This site, on a succinylglutamate desuccinylase/aspartoacylase family protein from Eubacteriales, poses a problem of mixed chemistry. A helix rich in arginine and lysine lies beside loops bearing acidic, polar and hydrophobic groups. Those basic side chains have charged tips but oily stems, and a binder must accommodate both.

Target sequence: MSKKILKVGNLIANPGEKIQGNITLKMSDDNSIDIPVTLINGIKEGKTVAITAAVHGGEYTGVFGLIKLSREISPQDLSGQLILVHITNVSAFEAKMQYVGPIDGKNLNRCFPGDKNGTHTEQLAYFISEEVYGQSDFFLDLHSGDIHEDLMPFTLYHRDASEEVRMESRKIGKLMNLGPVIGSGSDCGSINGMAMKYNIPGVLAELGCRGECNVDQAILYKDRILNVLYYYGLLDGEAEVLNPEEVDYVHFMYCLDADIDGLWYPSYGAGDEVSEGELVGYITDYFGNILREYHSPVNGRILYNTTSLAIRNGDPLISFISNINTCTCCSNHGLLEWHNRDNI

The starting design is a helical minibinder of 91 residues: SRELADEVRAAIAEAKEGGGTEDQEELLAVLRSAADRADPKMRRYLENMIRQLEEFMAAAARRGGDDSDLDDREFDDLMDNFEDDIDLLEN

A model of the two together, with the target as the first chain:
């Protein structure tokens, strides 16, 4: 029987308890935010798992899936602990804002591991880093395509983490069984940095898109999380990976951002196959005159695609995945740095 | 099947130590032999490993040694990926 007491902020769960409530995070300017959390402390010993949703405000599938998960798990059946953060970025979520929040205009997934004395978003990242990820044995960060984002399902792990962390993270990604398992590395202040900061396995998962909340996809998210929990012994059950070809290991992702303002016209959708050199979209001025054309750098597939007509310099446009073993451009040393960009 | 998984792990470990074309061809032979003897679930994993190794070897041959550091890093990553598959298969 477990004797571990699970504490996150002001919430405390003893062994055999499920505690649901708000963590009140007091900001340095005397304002506070309430973060909705479920703590499930199992009666048996086991790993501590952090699961977060809605790091971005318009990404709903993980929120719904995590609520369903929280209702289905009894602490009487659990070996270990679950820290479920239902809506990580509450202000952005309530404002219905893509990527950034309304208080300081910052992208939370660029602010990890945070700063206790920083802006609101930086203080939120600091709290989640220290109080949630810092006590966890592994993590899942649940994303979906935001309001203006079309994407195929996939998972990311940190390519530059230690060998042990990379290998366990890849296993988690394969157990999520959502599609490609992609190594991404650049230190941009994203969730991937928690794998390195705390030397723990973890993934960022993507399922659903366009700011939609699809019930079947939410159930799928819940079921794939259960699959991970079965493998790591938190719950009784058998983990499955039915089609290893569908959970293909890919080595890199290419990301194209806009270098000019205008109207964006993609030529392909997420999941479509493309050949190196194909026109994948263009930007016009407000009168339809072409200003920029964009071409696929690889033979591969479209991973995500911005769906808004309006585009600003620096906005994400389109991303590709490719297997280094099928890409003709991978003979260049500089390409590996390009492949490791984390734009999600 | 435990013995078969151990055989494959040993071949992966040997290939990681050597890393040359001869070691890769030896690993490929072990994977093919294991796939012929495996139950349907394990066979699917092994056939996927065979495909991935064949793709790596073809790509490395096309590079012609022009970027041996890339080839070494990608081979090590691929071997780690195979070890993860074996771990998942044994559950």
């Amino acid at each position: 029987m477990s004797k571990k007491i699970l504490k996150v902020g002001n919430l405390i769960a003893n062994p055999g308890e499920k505690i649901q409530g708000n963590i009140t995070l007091k900001m340095s300017d005397d304002n506070s935010i309430d973060i909705p959390v479920t703590l499930i402390n199992g009666i048996k010993e086991g790993k501590t798992v952090a699961i977060t949703a809605a790091v971005h405000g318009g990404e709903y599938t993980g929120v719904f899936g995590l609520i369903k998960l929280s209702r289905e798990i009894s602490p009487q059946d659990l070996s270990g602990q679950l820290i479920l953060v239902h809506i990580t970025n509450v202000s952005a979520f309530e404002a219905k804002m893509q990527y950034v929040g309304p208080i300081d205009g910052k992208n939370l997934n660029r602010c990890f591991p945070g700063d206790k004395n920083g802006t609101h978003t930086e203080q939120l990242a600091y709290f989640i880093s220290e109080e949630v990820y810092g006590q966890s044995d592994f993590f899942l960060d649940l994303h979906s395509g935001d309001i203006h984002e079309d994407l195929m399902p996939f998972t990311l792990y940190h390519r530059d983490a230690s060998e042990e962390v990379r290998m366990e993270s890849r296993k988690i990604g394969k157990l999520m069984n959502l599609g490609p398992v992609i190594g991404s590395g650049s230190d941009c202040g994203s969730i991937n940095g928690m794998a390195m900061k705390y030397n723990i396995p973890g993934v960022l998962a993507e399922l659903g898109c366009r700011g939609e909340c699809n019930v079947d996809q939410a159930i799928l998210y819940k079921d794939r999380i259960l699959n991970v929990l079965y493998y790591y012994g938190l719950l009784d059950g058998e983990a499955e990976v039915l089609n290893p070809e569908e959970v293909d290991y890919v080595h890199f992702m290419y990301c194209l951002d806009a270098d000019i303002d205008g109207l964006w016209y993609p030529s392909y959708g997420a999941g479509d196959e493309v050949s190196e050199g194909e026109l994948v979209g263009y930007i016009t001025d407000y009168f339809g005159n072409i200003l920029r054309e964009y071409h696929s750098p690889v033979n591969g597939r479209i991973l995500y695609n911005t769906t808004s007509l309006a585009i600003r310099n620096g906005d994400p446009l389109i991303s590709f995945i490719s297997n280094i073993n099928t890409c003709t451009c991978c003979s260049n040393h500089g390409l590996l740095e390009w492949h490791n960009r984390d734009n999600i | 099947s435990r013995e078969l998984a151990d055989e494959v792990r040993a071949a992966i470990a040997e290939a990681k130590e050597g890393g040359g074309t001869e070691d890769q061809e030896e690993l490929l032979a072990v994977l093919r032999s294991a796939a012929d003897r495996a139950d349907p679930k394990m066979r699917r994993y092994l056939e996927n490993m065979i495909r991935q190794l064949e793709e790596f070897m073809a790509a490395a041959a096309r590079r012609g040694g022009d970027d041996s550091d890339l080839d070494d890093r990608e081979f090590d990553d691929l071997m780690d990926n195979f070890e993860d598959d074996i771990d998942l298969l044994e559950n």

Its acidic fourth helix faces the target's Arg166, Arg170, Lys171 and Lys174, while its third helix meets the target's loops around Pro244 and Asn325. All structures here are computed, and every binding effect is predicted from them rather than measured.

## Trial 1: R51L and R62N

Compared with the starting design, the binder carrying R51L and R62N shows a large loss of predicted affinity. On helix 3, Arg51 originally forms a salt bridge with the target's Asp248, while Arg62 has no steady partner. The variant cannot be placed reliably on the target. Losing the bridge is a plausible cause, but neither change is tested alone, and both are dropped.

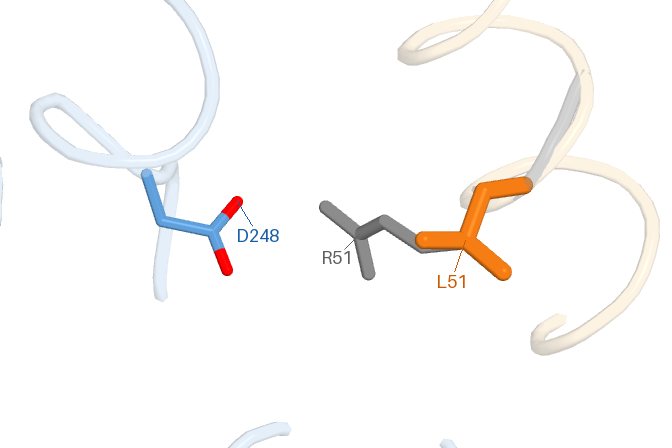
R51L overlaid on the earlier pose near the target's Asp248, with the old side chain gray, the new one orange and target residues blue. In every panel, a dashed line is a polar contact in that particular model; the text follows the consensus of the predictions, so the two can differ.

## Trial 2: R44W and E74L

The predicted affinity of the R44W, E74L variant comes out about even with the start. On helix 3, Trp44 rests against the target's Asn243 and Pro244 but gives up arginine's hydrogen bonds and its salt bridge to Glu245. On helix 4, Leu74 trades polar links to the target's Arg159 and His251 for packing against His251, and still touches Ile324. The changes may be neutral or may cancel; neither is kept.

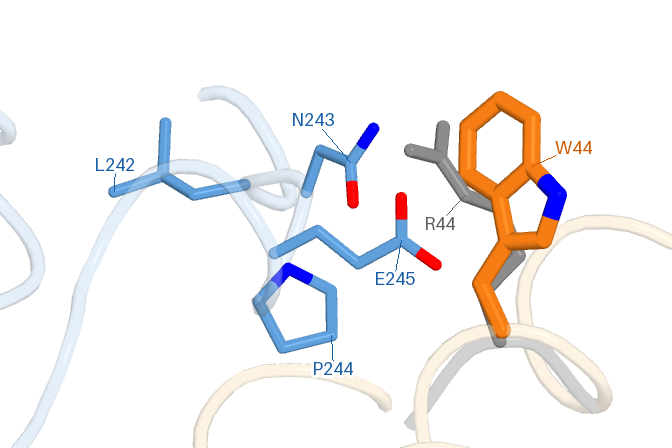
R44W beside the target's Leu242, Asn243, Pro244 and Glu245.

## Trial 3: L88W

L88W produces much looser predicted binding than the start. Leu88, near the end of helix 4, nestles among the target's Leu175, Tyr231, Lys171 and Lys174. With tryptophan, no dependable binding arrangement emerges, suggesting that this spot cannot accommodate the bulky ring. Leucine stays.

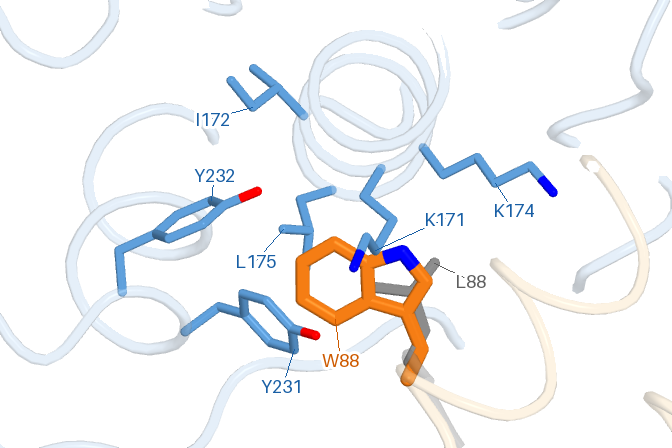
L88W overlaid on the earlier pose among the target's Lys171, Lys174, Leu175 and Tyr231.

## Trial 4: E25R

Compared with the start, the binder carrying E25R shows essentially unchanged predicted affinity. Neither side chain at this helix 2 position makes lasting contact with the target, which probably explains why reversing the charge matters so little. The change is not retained.

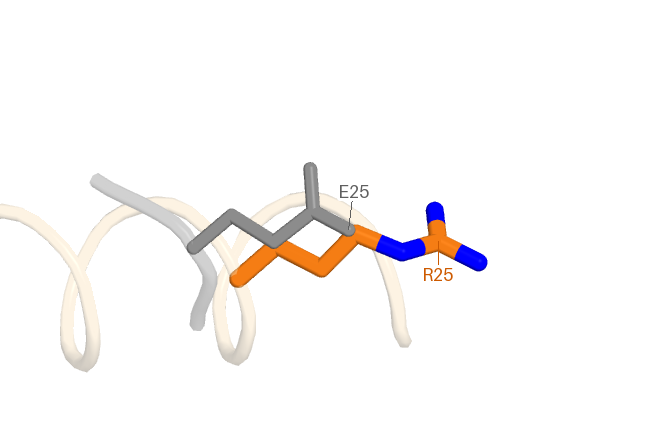
E25R, with no target residue near enough to draw.

## Trial 5: Y45M

The computed affinity of the Y45M variant falls far behind the start. Tyr45, on helix 3, lies against the target's Pro244 and hydrogen-bonds to the Val241 backbone. Methionine has neither the flat ring nor the hydroxyl, which may be why the variant's placement becomes uncertain. Tyrosine stays.

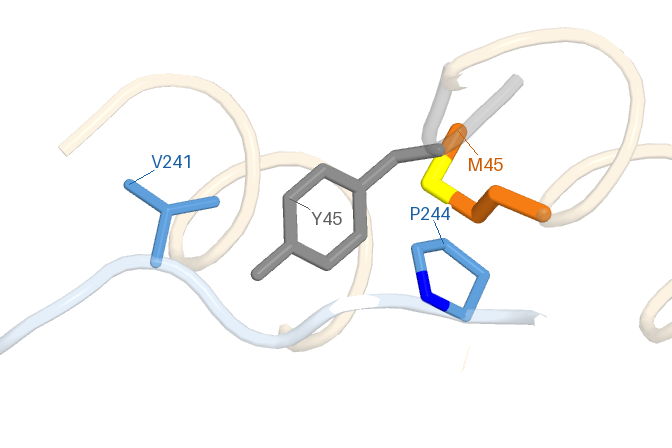
Y45M beside the target's Val241 and Pro244.

## Trial 6: E74L

E74L alone produces tighter predicted binding than the start. Leucine gives up glutamate's salt bridge to the target's Arg159 and hydrogen bond to His251, but keeps the contact with Ile324. The binder's Glu55 also gains contact with the target's Thr326. Leucine probably suits its hydrophobic neighbour better than a carboxylate, which is costly to strip of water. The result also suggests that R44W cancels this benefit in trial 2. The E74L variant becomes the best design so far.

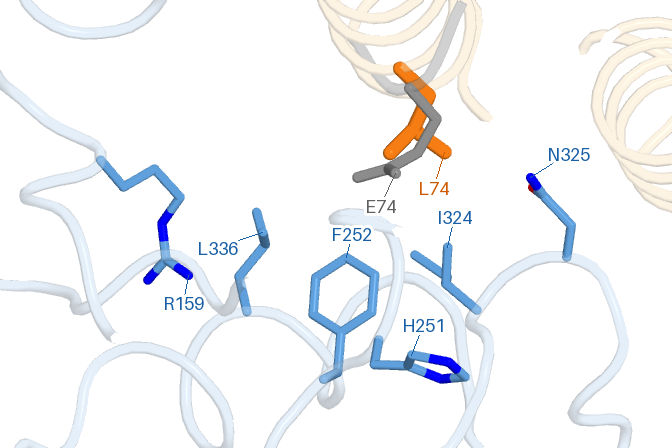
E74L among the target's Arg159, His251, Phe252 and Ile324.

## Trial 7: N81D

Compared with the best design so far, the binder carrying N81D shows a loss of predicted affinity. Asn81, on helix 4, hydrogen-bonds to the target's Lys174 and touches Tyr249. Aspartate stays against Tyr249 but bonds to Arg170 and His251 instead, and the binder shifts. Its Lys16, Tyr45 and Ala59 lose their links to the target's Glu163, Val241 and Asn325, respectively. The new interactions apparently do not repay these losses, and asparagine stays.

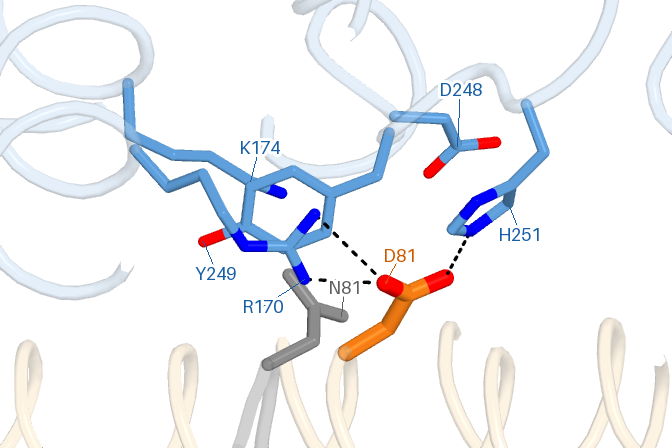
N81D near the target's Arg170, Lys174, Tyr249 and His251.

## Trial 8: D87E and L88N

The modelled affinity of the D87E, L88N variant comes out far behind the best design so far. Before the changes, Asp87 pairs with the target's Lys171 and Leu88 covers the adjacent hydrophobic patch; afterwards, no trustworthy pose is found. Polar asparagine on that patch seems more disruptive than a longer acid, though the effects are not separated. Both changes are discarded.

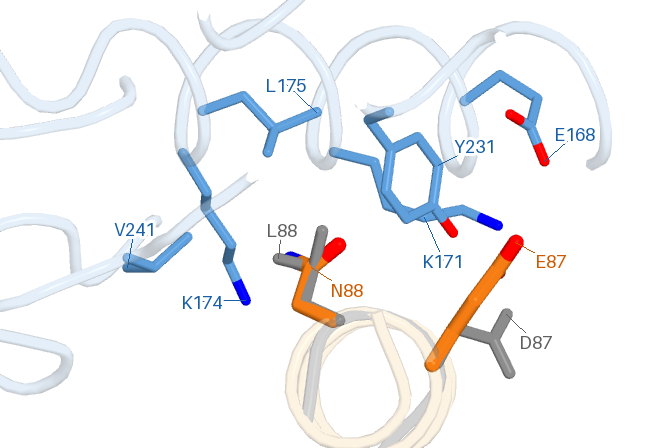
D87E and L88N overlaid on the earlier pose near the target's Lys171, Lys174, Leu175 and Tyr231.

## Trial 9: D36A and D84V

D36A with D84V produces tighter predicted binding than the best design so far. On helix 4, Asp84 touches the target's Met167 and Lys171 and forms a salt bridge with Arg170. Valine loses the bridge but packs against Met167, Arg170, Lys171 and Lys174, plausibly using their nonpolar stretches. Meanwhile, the binder's Asp77 takes over the pairing with Arg170. Position 36, on helix 2, has no steady target contact either way, so D84V is the likelier contributor, although it is not isolated. Both changes are carried forward.

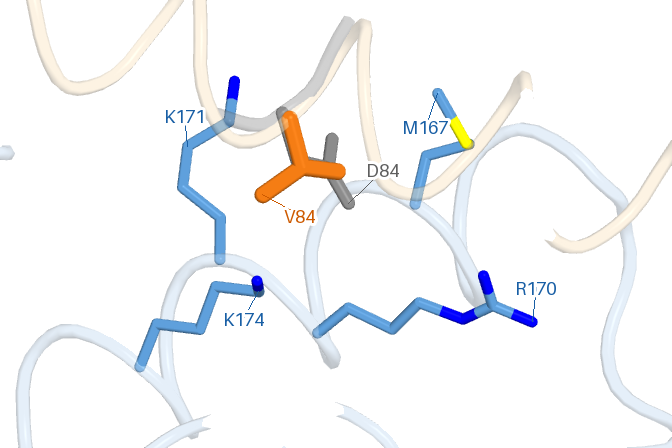
D84V among the target's Met167, Arg170, Lys171 and Lys174.

## Trial 10: R73F and N91H

Compared with the best design so far, the binder carrying R73F and N91H shows a gain in predicted affinity. Arg73, on helix 4, has no stable target partner, whereas phenylalanine reaches the target's Arg159, Phe252 and Leu336. An aromatic ring suits both hydrophobic neighbours and arginine's flat charged group. At the binder's terminus, His91 touches the target's Tyr231 just as Asn91 does. The contacts point to R73F without proving it responsible, and both changes are kept.

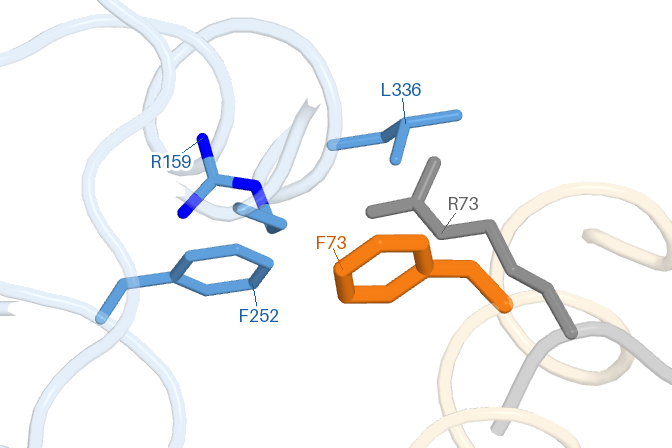
R73F beside the target's Arg159, Phe252 and Leu336.

## Trial 11: R44D and L78H

The predicted affinity of the R44D, L78H variant trails the best design so far. Asp44 only grazes the target's Pro244, losing arginine's contact with Asn243 and salt bridge to Glu245. On helix 4, Leu78 meets the target's Tyr249 through packing and a backbone hydrogen bond, and histidine holds neither. Either loss could explain the result, and both changes are dropped.

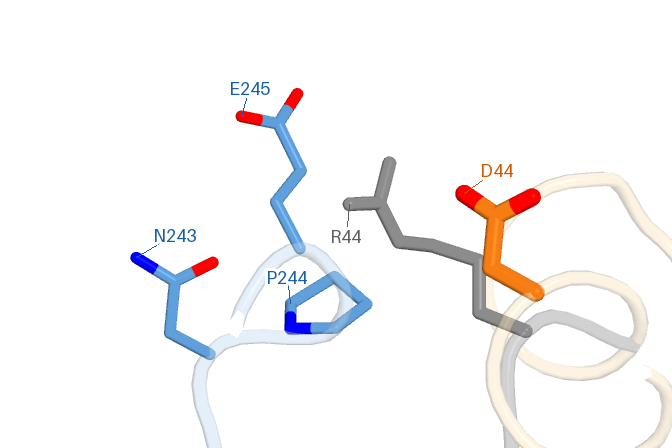
R44D near the target's Asn243, Pro244 and Glu245.

## Trial 12: L74W

L74W produces looser computed binding than the best design so far. Tryptophan keeps leucine's contacts with the target's His251 and Ile324 and adds Phe252. However, the binder's Arg44 loses its salt bridge to the target's Glu245, and its Phe56 leaves Asn325. The larger ring may gain local contact at the expense of the wider fit. Leucine stays.

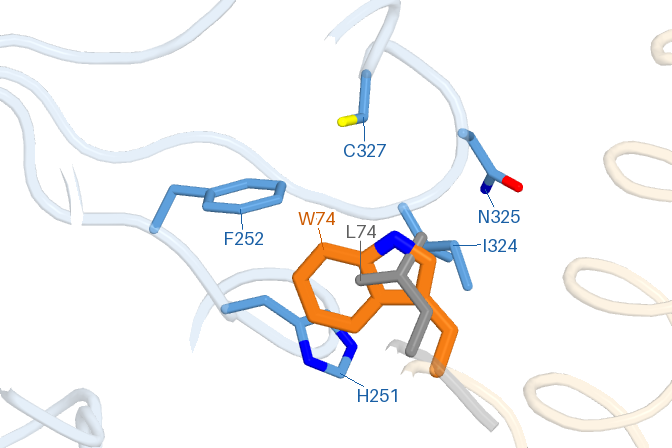
L74W among the target's His251, Phe252 and Ile324.

## Trial 13: L78I

Compared with the best design so far, the binder carrying L78I shows lower predicted affinity. Isoleucine touches the target's His251 instead of Tyr249, and the backbone hydrogen bond to Tyr249 disappears. The binder's Asp77 gains a salt bridge to the target's Arg159, but its Phe56 again loses Asn325. Branching nearer the backbone seems to fit this spot less well, despite the identical size. The change is set aside.

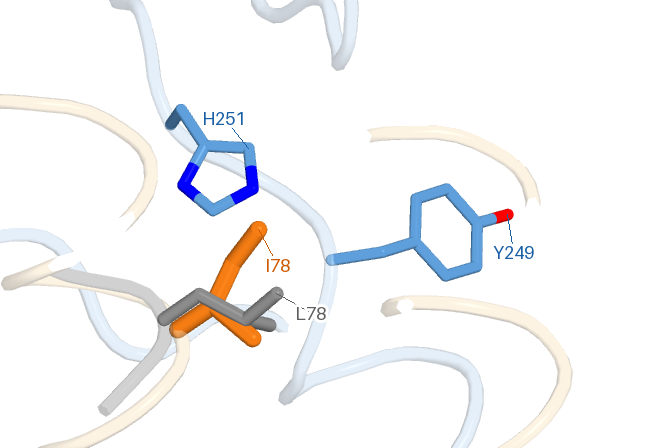
L78I beside the target's Tyr249 and His251.

## Trial 14: E55S

The modelled affinity of the E55S variant comes out behind the best design so far. Glu55, on helix 3, lies against the target's Thr326. The shorter serine touches Asn325 instead, while the binder's Phe56 and Ala59 lose contact with that residue. Glutamate's reach may help seat the helix on this loop, and it is retained.

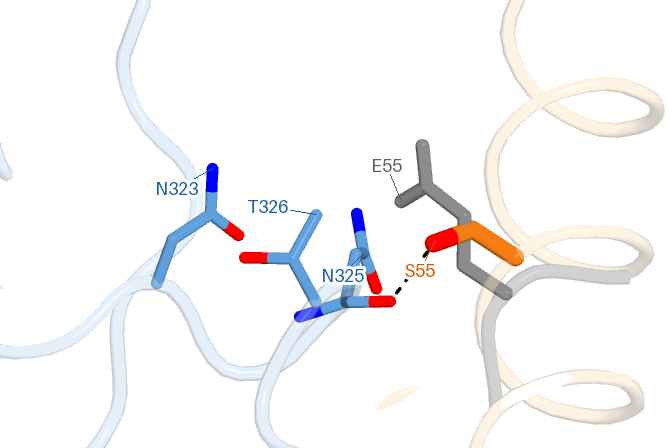
E55S near the target's Asn323, Asn325 and Thr326.

## Trial 15: L88T

L88T produces far looser predicted binding than the best design so far. Threonine still touches the target's Lys171, Tyr231 and Val241 but no longer reaches Lys174 or Leu175. A new hydrogen bond from the binder's His91 to the Tyr231 backbone evidently does not compensate. Alongside the tryptophan and asparagine variants, this suggests a need for both leucine's size and its hydrophobicity. Leucine stays.

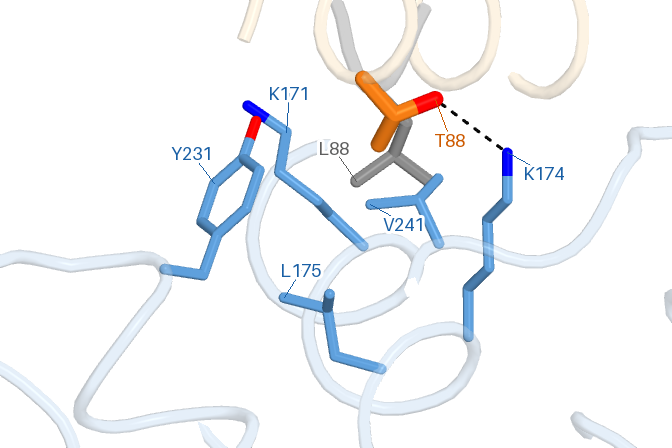
L88T among the target's Lys171, Lys174, Leu175, Tyr231 and Val241.

## Trial 16: D80M and L88N

Compared with the best design so far, the binder carrying D80M and L88N shows a large loss of predicted affinity. On helix 4, Asp80 pairs with the target's Arg166 and touches Met167, despite lying near the like-charged Glu163. The variant has no reliable pose, so methionine's contacts are unknown. The sensitivity of position 88 makes L88N the stronger suspect, but D80M may contribute. Neither is kept.

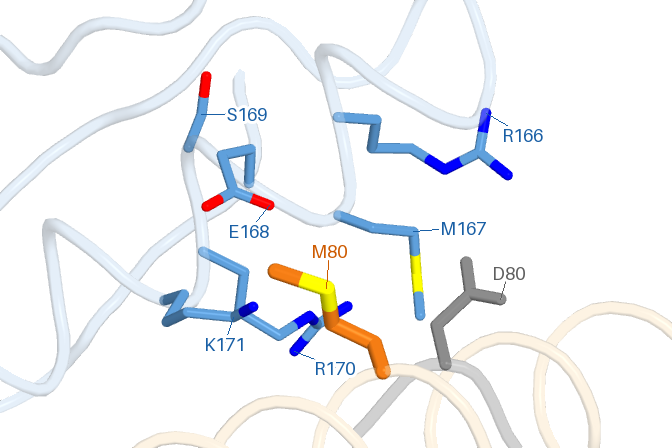
D80M overlaid on the earlier pose near the target's Arg166, Met167 and Arg170.

## Final design

The best design overall carries D36A, R73F, E74L, D84V and N91H. It is predicted to bind far better than the start, with a confidently modelled interface.

Final sequence: SRELADEVRAAIAEAKEGGGTEDQEELLAVLRSAAARADPKMRRYLENMIRQLEEFMAAAARRGGDDSDLDDFLFDDLMDNFEVDIDLLEH

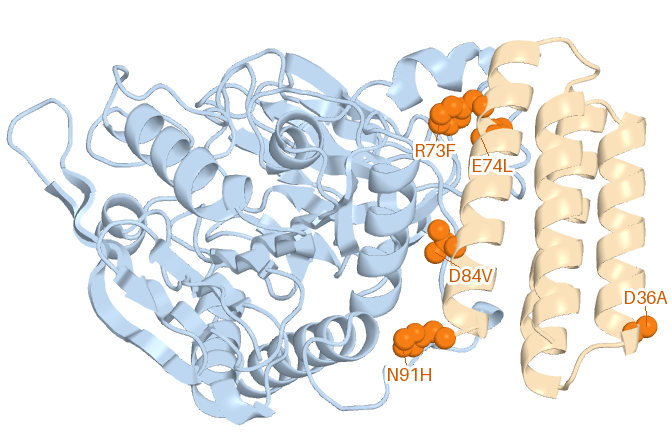
The final complex, with the target pale blue, the binder pale orange and side chains that differ from the start as orange spheres.

## What this target wants

The predictions favor a fourth helix that combines hydrophobic packing with polar partners for the target's charges. They prefer leucine at binder positions 74, 78 and especially 88, facing the target's Ile324, Tyr249 and the Leu175 patch, respectively. Valine at 84 and phenylalanine at 73 also appear favorable, though each arrives with another change. Around these, the binder's Asp77, Asp80, Asp85 and Asp87 pair with the basic helix, and neutral asparagine is preferred to aspartate at 81.

On helix 3, the predictions favor keeping arginine at 44, tyrosine at 45, glutamate at 55 and, less certainly, arginine at 51. They disfavor tryptophan at 74 or 88, small polar residues at 88 and isoleucine at 78. A new salt bridge or a larger ring seems a poor bargain when it unseats contacts elsewhere.